# Designing a minibinder for cyclic pyranopterin monophosphate synthase

The binder covers a largely hydrophobic helical face and a neighbouring strand edge on bacterial cyclic pyranopterin monophosphate synthase. Its helix lies across the face, while its third strand pairs with the edge.

Target sequence: MKGFTHFDSEGRAKMVDVTGKRMTKRSATATGTIFMKQETLNLIEKRRIVKGDVVTVAKIAGIMGAKRVSELIPLTHPIKITGCDMDFQFLRRGVSRQKGEAGVKITARAKTKDATGCEMEALFAVACAALTIYDMCKAVEKEMMIGDICLLEKSGGKSGRYIKR

Starting binder, 65 residues: MKKILSEVVRAGDDRLMVRILEELPDGSYRILLSVEFPPSVSEEKVIKFRKKLAEQFEKVVEENS

Folding the sequences together gives this model.
């Protein structure tokens, strides 16, 4: 016979551990890059983009994006992130052509204490930050590309640790 | 205004991707943005992600038009 989810006459919580997920600390780290000409990157670094401080605005947009996507409601309750840290690294064209294109590498780490992980929040934070950089800089360069957005790492929960590579 | 499309595609192994495409003057499309998901993320979540991302992109484009 089927042996999961049984209710006795008192509805005892014996099934809680079988039917519910555990509330644990979870984190997820995502990264991505917006590729651009070195000249555009120089303008960002020197704060000569008319619409404002690109990195500061992108960080805010990414954090707000992470909170907004948490409205993808799980089956049982909404997910609340407890933190979202974002980091921006300027990738300059190397003196040798070994490094490839210039750009801004974006890393987001989302944290939660919940039954489900926060990988979607980390990924969306990177996407929103990259889109913000694109939008703020498109008057200067129209052919930027946003790529390599992926999960680097997650931890917590029963599925254990994931590290890309 | 140029046309923007979004899609879910398979990334070669068991992974799914979301892509945003921009129409070029010659009628072809280029990849503007791509996100790759680990295999542990269900297709249902990837589809919802695509929808949310497309909505975010439309807000960005419209506010600057």
């Amino acid at each position: 016979m089927k042996g999961f989810t049984h209710f006795d006459s008192e509805g005892r919580a014996k099934m809680v551990d079988v039917t519910g997920k555990r509330m644990t600390k979870r984190s997820a780290t995502a990264t991505g890059t917006i590729f651009m000409k070195q000249e555009t990157l120089n303008l960002i670094e020197k704060r000569r983009i008319v619409k404002g401080d690109v990195v500061t605005v992108a960080k805010i947009a990414g954090i707000m994006g992470a909170k907004r996507v948490s409205e993808l409601i799980p089956l049982t309750h909404p997910i609340k992130i407890t933190g979202c840290d974002m980091d921006f690294q300027f990738l300059r064209r190397g003196v040798s052509r070994q490094k490839g294109e210039a750009g801004v590498k974006i890393t987001a780490r989302a944290k939660t204490k919940d039954a489900t992980g926060c990988e979607m929040e980390a990924l969306f934070a990177v996407a929103c930050a990259a889109l913000t950089i694109y939008d703020m800089c498109k008057a200067v360069e129209k052919e930027m590309m946003i790529g390599d957005i992926c999960l680097l790492e997650k931890s917590g929960g029963k599925s254990g640790r994931y590290i890309k590579r | 205004m140029k046309k923007i499309l979004s899609e879910v595609v398979r990334a070669g192994d068991d992974r799914l991707m979301v892509r945003i495409l921009e129409e070029l003057p010659d009628g072809s499309y280029r990849i503007l943005l791509s996100v790759e998901f680990p295999p542990s993320v269900s297709e249902e979540k990837v589809i919802k992600f695509r929808k949310k991302l497309a909505e975010q992109f439309e807000k960005v484009v419209e506010e600057n038009s």

All structures and binding effects here are computed predictions, not experimental measurements. Each mutant is made from and compared with the parent, the best design so far. Residues belong to the binder unless identified as the target's.

## The helical face and the loop after the pairing strand

Phe37 rests on target Met120 and Leu123, and Leu53 on target Phe124. Is Phe37Leu with Leu53Phe neutral for binding?

Prediction: No, it is strongly detrimental, and no reliable complex emerges. Lost aromatic packing at 37 or crowding at 53 could be responsible.

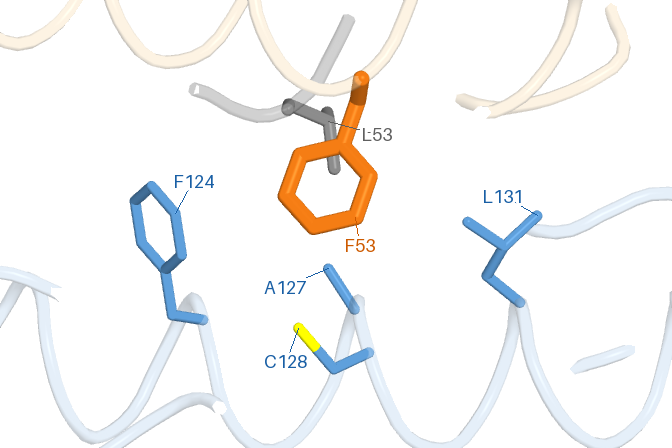
Leu53Phe beside target Phe124, Ala127 and Leu131, with the old side chain gray, the new one orange and target residues blue. These views use one predicted model apiece and draw its polar contacts as dashes; the discussion ignores those that don't recur across predictions.

Arg15 lies near the like-charged target Lys164, and Leu53 meets target Phe124. If Arg15Gly with Leu53Tyr were built, would it outbind the parent?

Prediction: Probably not; it would fall far short. Its placement is uncertain, but another loss with a ring at 53 suggests limited room there.

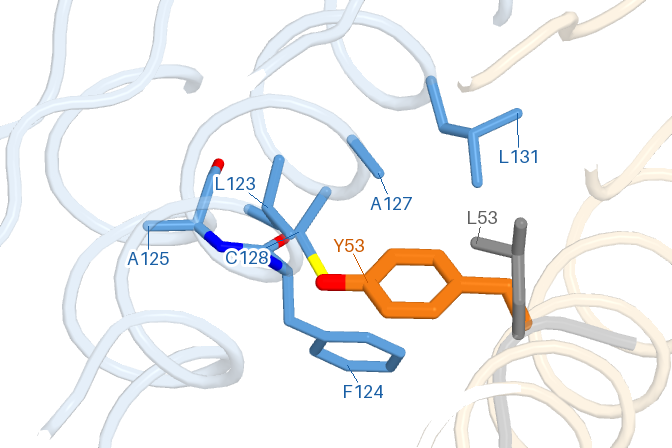
Leu53Tyr, overlaid on the parent's pose, near target Phe124, Ala127 and Leu131.

Ser6, in the first strand, has no steady target contact, while loop residue Pro38 touches target Leu151. What is the likely effect of Ser6Ala with Pro38Asp?

Prediction: Likely a loss in binding. Ala6 stays out of contact, and Asp38 meets target Tyr162 instead. Proline's rigid, nonpolar ring may suit this loop better.

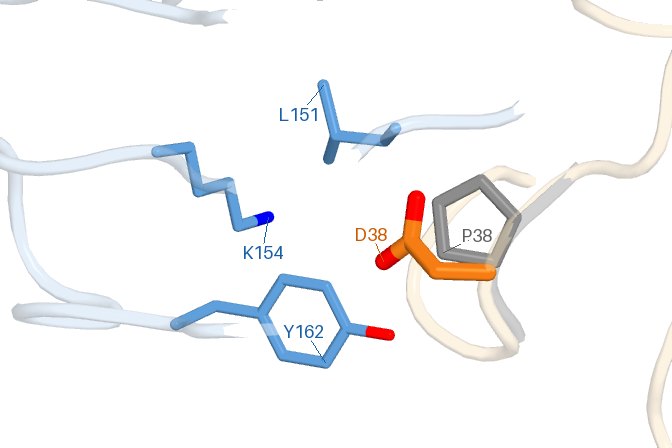
Pro38Asp with target Leu151, Lys154 and Tyr162.

## The pairing strand and its neighbours

Leu33 nestles against target Leu131, Ile146 and Ile149, and Pro38 against target Leu151. Is Leu33Ile with Pro38Lys a neutral change?

Prediction: No, it is very harmful, leaving no dependable binding mode. Branching near the backbone at 33 may fit poorly, or the loop may miss its proline.

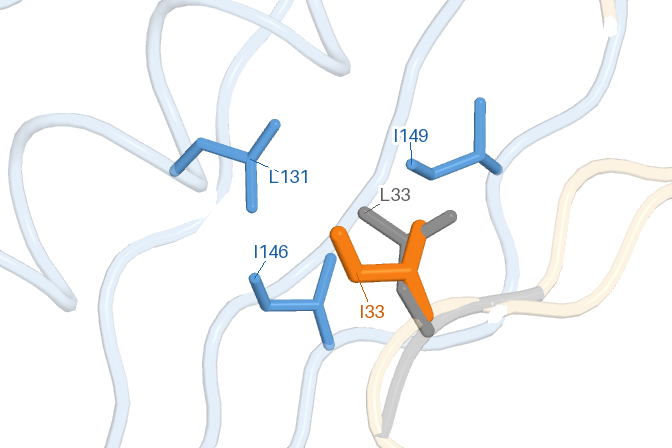
Leu33Ile, superimposed on the parent's pose, beside target Leu131, Ile146 and Ile149.

Leu32 touches target Tyr134 and pairs its backbone with target Ile146, next to Leu33's hydrophobic contacts. Would Leu32Lys with Leu33Met beat the parent at binding?

Prediction: Most likely, yes, and this mutant becomes the parent. Lys32 keeps the old contacts and adds hydrogen bonds to target Tyr134 and the backbone of target Lys142 and Met144, while Arg30 loses its hold nearby. Met33 trades target Ile149 for target Ala127. Lysine's amine and methionine's flexibility may each contribute.

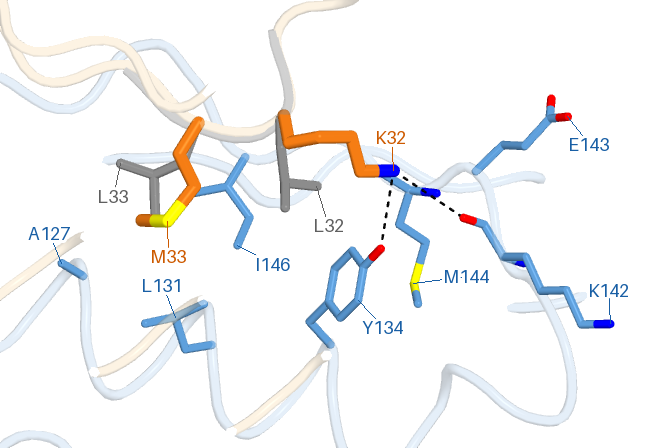
Leu32Lys and Leu33Met among target Ala127, Tyr134, Lys142, Met144 and Ile146.

Lys32 holds those hydrogen bonds, and helix residue Lys52 leans on target Leu72. What is the likely effect of Lys32Met with Lys52Phe?

Prediction: Likely no real change, so neither is kept. Met32 retains only its backbone pairing, but Phe52 adds target Phe124, and Arg30 bonds to the backbone of target Lys142 and Met144. Gains and losses may cancel.

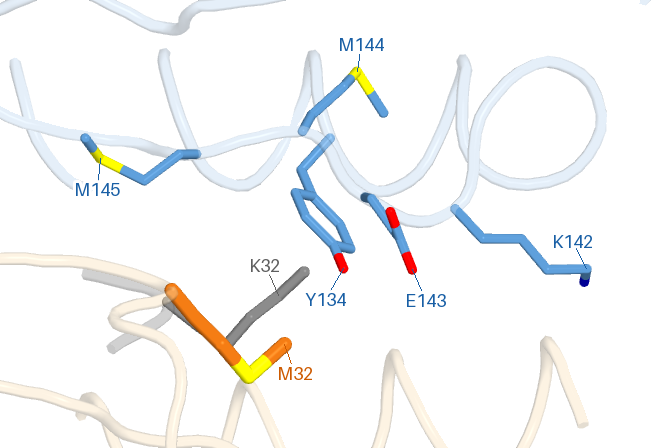
Lys32Met near target Tyr134, Lys142 and Met144.

Lys32 bonds to target Tyr134 and nearby backbone, while Phe57, in the helix, covers target Leu131. Is Lys32Arg with Phe57Arg neutral for binding?

Prediction: No, it is highly detrimental, and the binder cannot be placed reliably. Burying a charge at 57 is a plausible cause, though arginine may also fit poorly at 32.

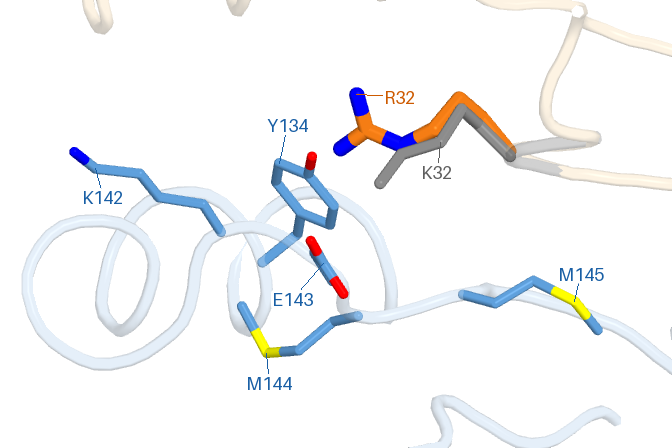
Lys32Arg, laid onto the parent's pose, near target Tyr134, Lys142 and Met144.

## The binder's helix and the interface margins

Arg15 has no steady contact in this parent, and Lys48 only grazes target Ile73. If built, would Arg15His with Lys48His bind better?

Prediction: Probably not; they would be even, and the parent stays. His15 brushes target Tyr162, and His48 settles against target Ile73 and Pro74. These contacts may be too peripheral to matter.

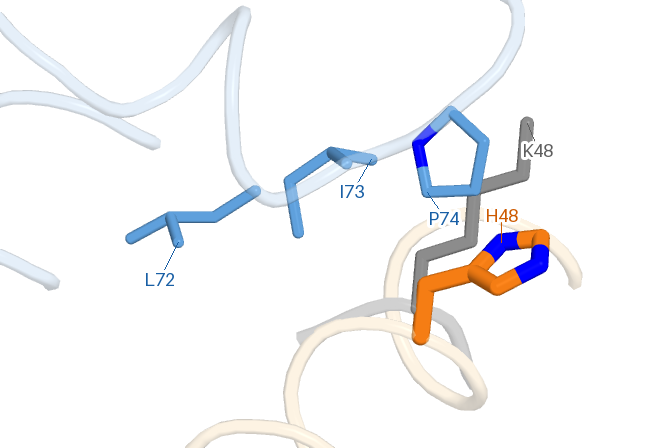
Lys48His beside target Leu72, Ile73 and Pro74.

Leu53 lightly touches target Ala127 and Leu131, and Phe57 rests on the latter. What should follow from Leu53Arg with Phe57Ile?

Prediction: Likely a large loss in binding, with no trustworthy arrangement. A charge facing nonpolar surface and a smaller side chain at 57 could both hurt.

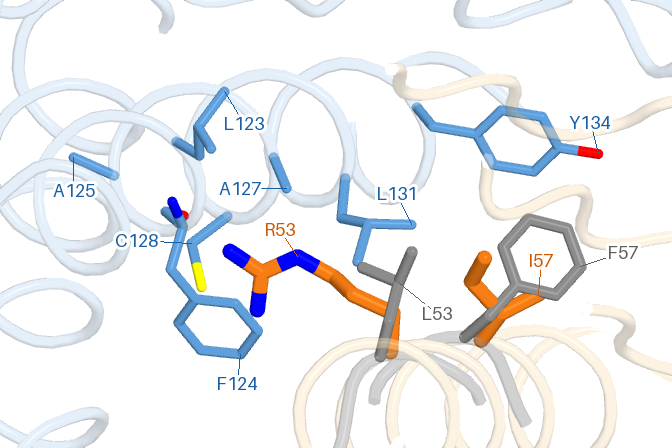
Leu53Arg and Phe57Ile, overlaid on the parent's pose, near target Phe124, Ala127 and Leu131.

Glu36 pairs its backbone with target Ile149, while Arg15 lacks a steady partner. Is Arg15Gln with Glu36Pro neutral?

Prediction: No, it is severely detrimental, and no convincing complex forms. Proline has no amide hydrogen and restricts the backbone, so it probably disrupts strand pairing.

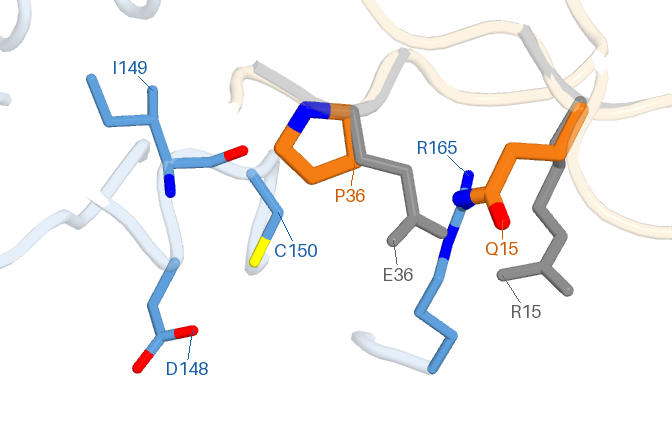
Glu36Pro and Arg15Gln, placed on the parent's pose, with target Asp148, Ile149 and Cys150.

Lys52 contacts target Leu72, and Arg15 remains unengaged. Would a mutant carrying Arg15Tyr and Lys52Ile outbind the parent?

Prediction: Probably not; it would fall far short, with its position unresolved. Isoleucine is less suited to a helix, but the contacts do not explain so large a loss.

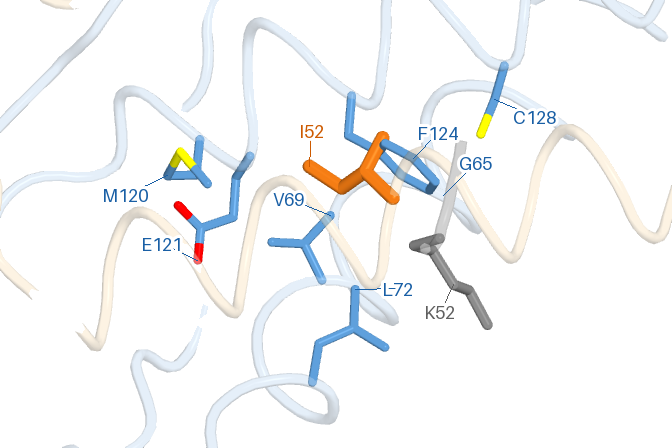
Lys52Ile, superimposed on the parent's pose, near target Leu72 and Phe124.

Phe49 sits among target Met120, Leu123 and Phe124, while Val61 just reaches target Tyr134. What is the likely effect of Phe49Tyr with Val61Met?

Prediction: Likely weaker binding. Tyr49 lies against target Ile73, Met120 and Phe124 and hydrogen-bonds to the backbone of target Leu123, while Met61 rests on target Tyr134. Burying the hydroxyl may cost more than its bond repays.

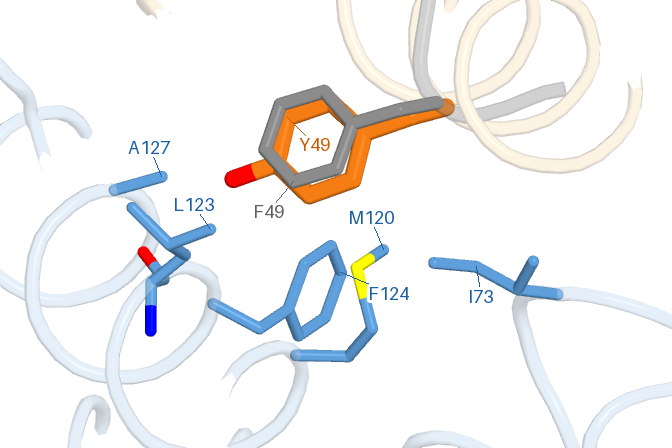
Phe49Tyr among target Ile73, Met120, Leu123 and Phe124.

Lys2, near the chain's start, has no steady target contact, and Lys52 touches target Leu72. Is Lys2Met with Lys52Glu neutral for binding?

Prediction: No, it is beneficial, and both mutations pass into the new parent. Met2 skims target Tyr134 and Lys142, while Glu52 lies against target Leu72 and Phe124. Removing a positive charge near target Arg68 may help, although neither mutation is tested alone, and earlier mutants lacking that charge bring no gain.

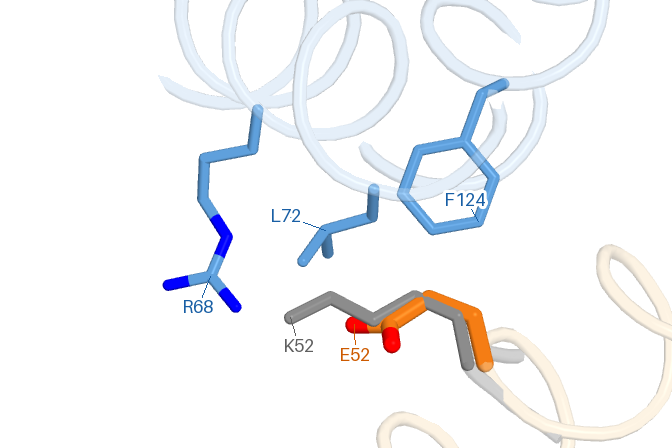
Lys52Glu with target Arg68, Leu72 and Phe124.

Phe49 now contacts target Ile73, Met120, Leu123 and Phe124. Val60 meets target Tyr134 and Asp135, and its backbone bonds to target Lys138. Would Phe49Lys with Val60Ser beat the parent?

Prediction: Probably not; it would be far weaker, with no settled binding mode. Both mutations make nonpolar side chains polar, and a buried lysine seems especially costly.

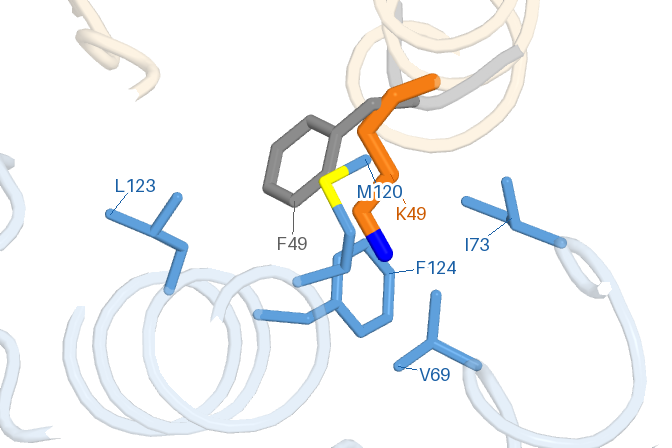
Phe49Lys, laid onto the parent's pose, among target Ile73, Met120, Leu123 and Phe124.

Glu52 rests on target Leu72 and Phe124, while Leu53 grazes target Phe124, Ala127 and Leu131. What is the likely effect of Glu52Trp with Leu53Thr?

Prediction: Likely no real change, and the parent stands. Trp52 extends the contact to target Cys128 and Leu131, whereas Thr53 makes no steady contact. The larger residue may compensate for the smaller.

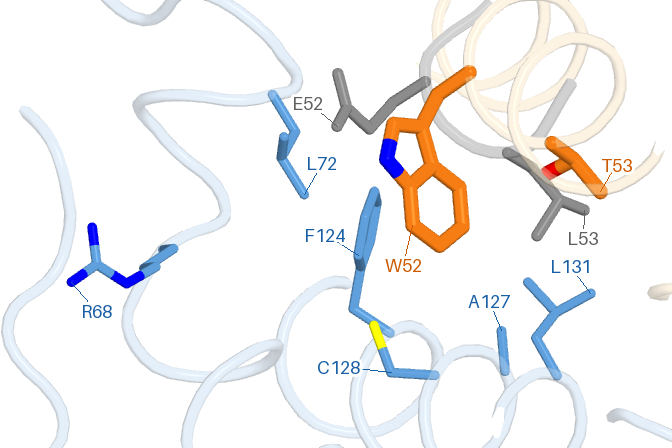
Glu52Trp and Leu53Thr beside target Leu72, Phe124, Cys128 and Leu131.

Starting from those same contacts around target Phe124, is Glu52Ala with Leu53Met neutral?

Prediction: Yes, neutral, and neither is carried forward. Ala52 still meets target Leu72 and Phe124. Met53 presses against target Phe124 and Ala127, while Met33 loses target Ala127 and Leu131. Packing seems to be redistributed, and a negative charge at 52 appears dispensable.

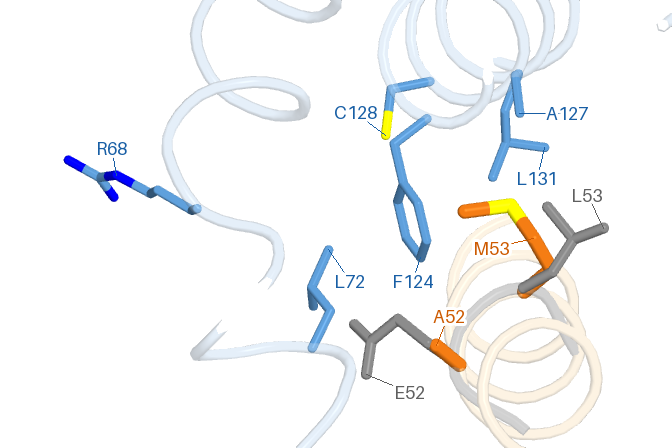
Glu52Ala and Leu53Met near target Leu72, Phe124 and Ala127.

Ser42, in the loop before the helix, has no steady target contact, and Glu44 only brushes target Leu75. If built, would Ser42Leu with Glu44Ile outbind the parent?

Prediction: Probably not; it would fall far short and cannot be positioned reliably. The contacts do not explain this. Serine and glutamate often stabilise the start of a helix, so the binder's own fold may suffer.

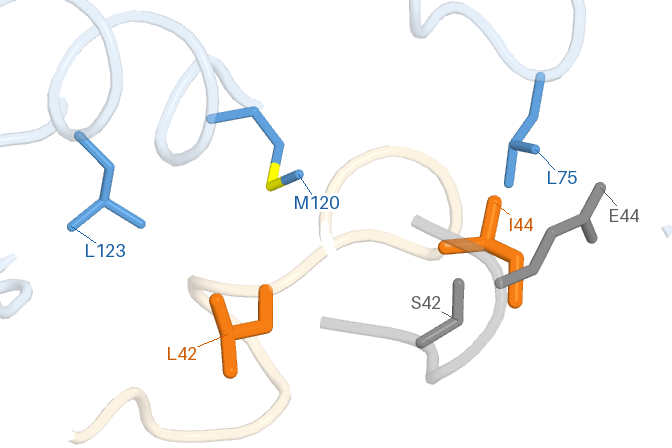
Glu44Ile and Ser42Leu, overlaid on the parent's pose, with target Leu75, Met120 and Leu123.

## The whole interface

The best design carries Lys2Met, Leu32Lys, Leu33Met and Lys52Glu, and is predicted to bind better than the starting binder.

Final sequence: MMKILSEVVRAGDDRLMVRILEELPDGSYRIKMSVEFPPSVSEEKVIKFRKELAEQFEKVVEENS

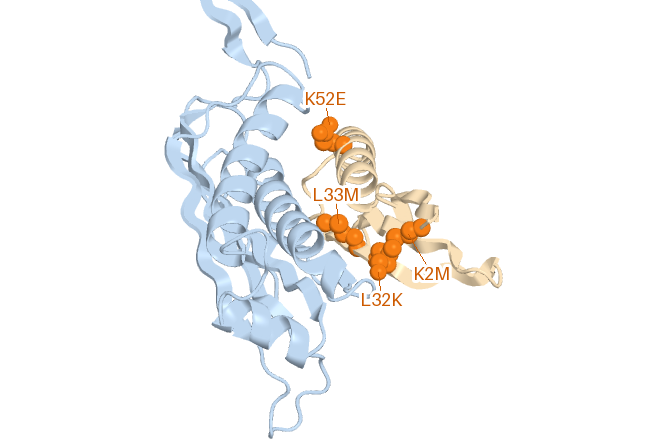
The final complex, with the target pale blue, the binder pale orange and side chains that differ from the start as orange spheres.

The predictions favor a regular strand at positions 32 to 36, paired with the backbone of target Ile146 and Ile149. They favor a hydrogen-bonding lysine at 32 together with a flexible, nonpolar methionine at 33, and proline at 38. Across the helical face, they favor phenylalanine at 37, 49 and 57 and valine at 60. Position 52 accepts glutamate, alanine or tryptophan, alongside a modest, uncharged residue at 53.

Because the mutations come in pairs, individual blame remains an inference. Still, the predictions favor avoiding rings or charge at 53, polar groups at 49 and 57, isoleucine at 33 or 52, proline within the pairing strand, and hydrophobic replacements for Ser42 and Glu44.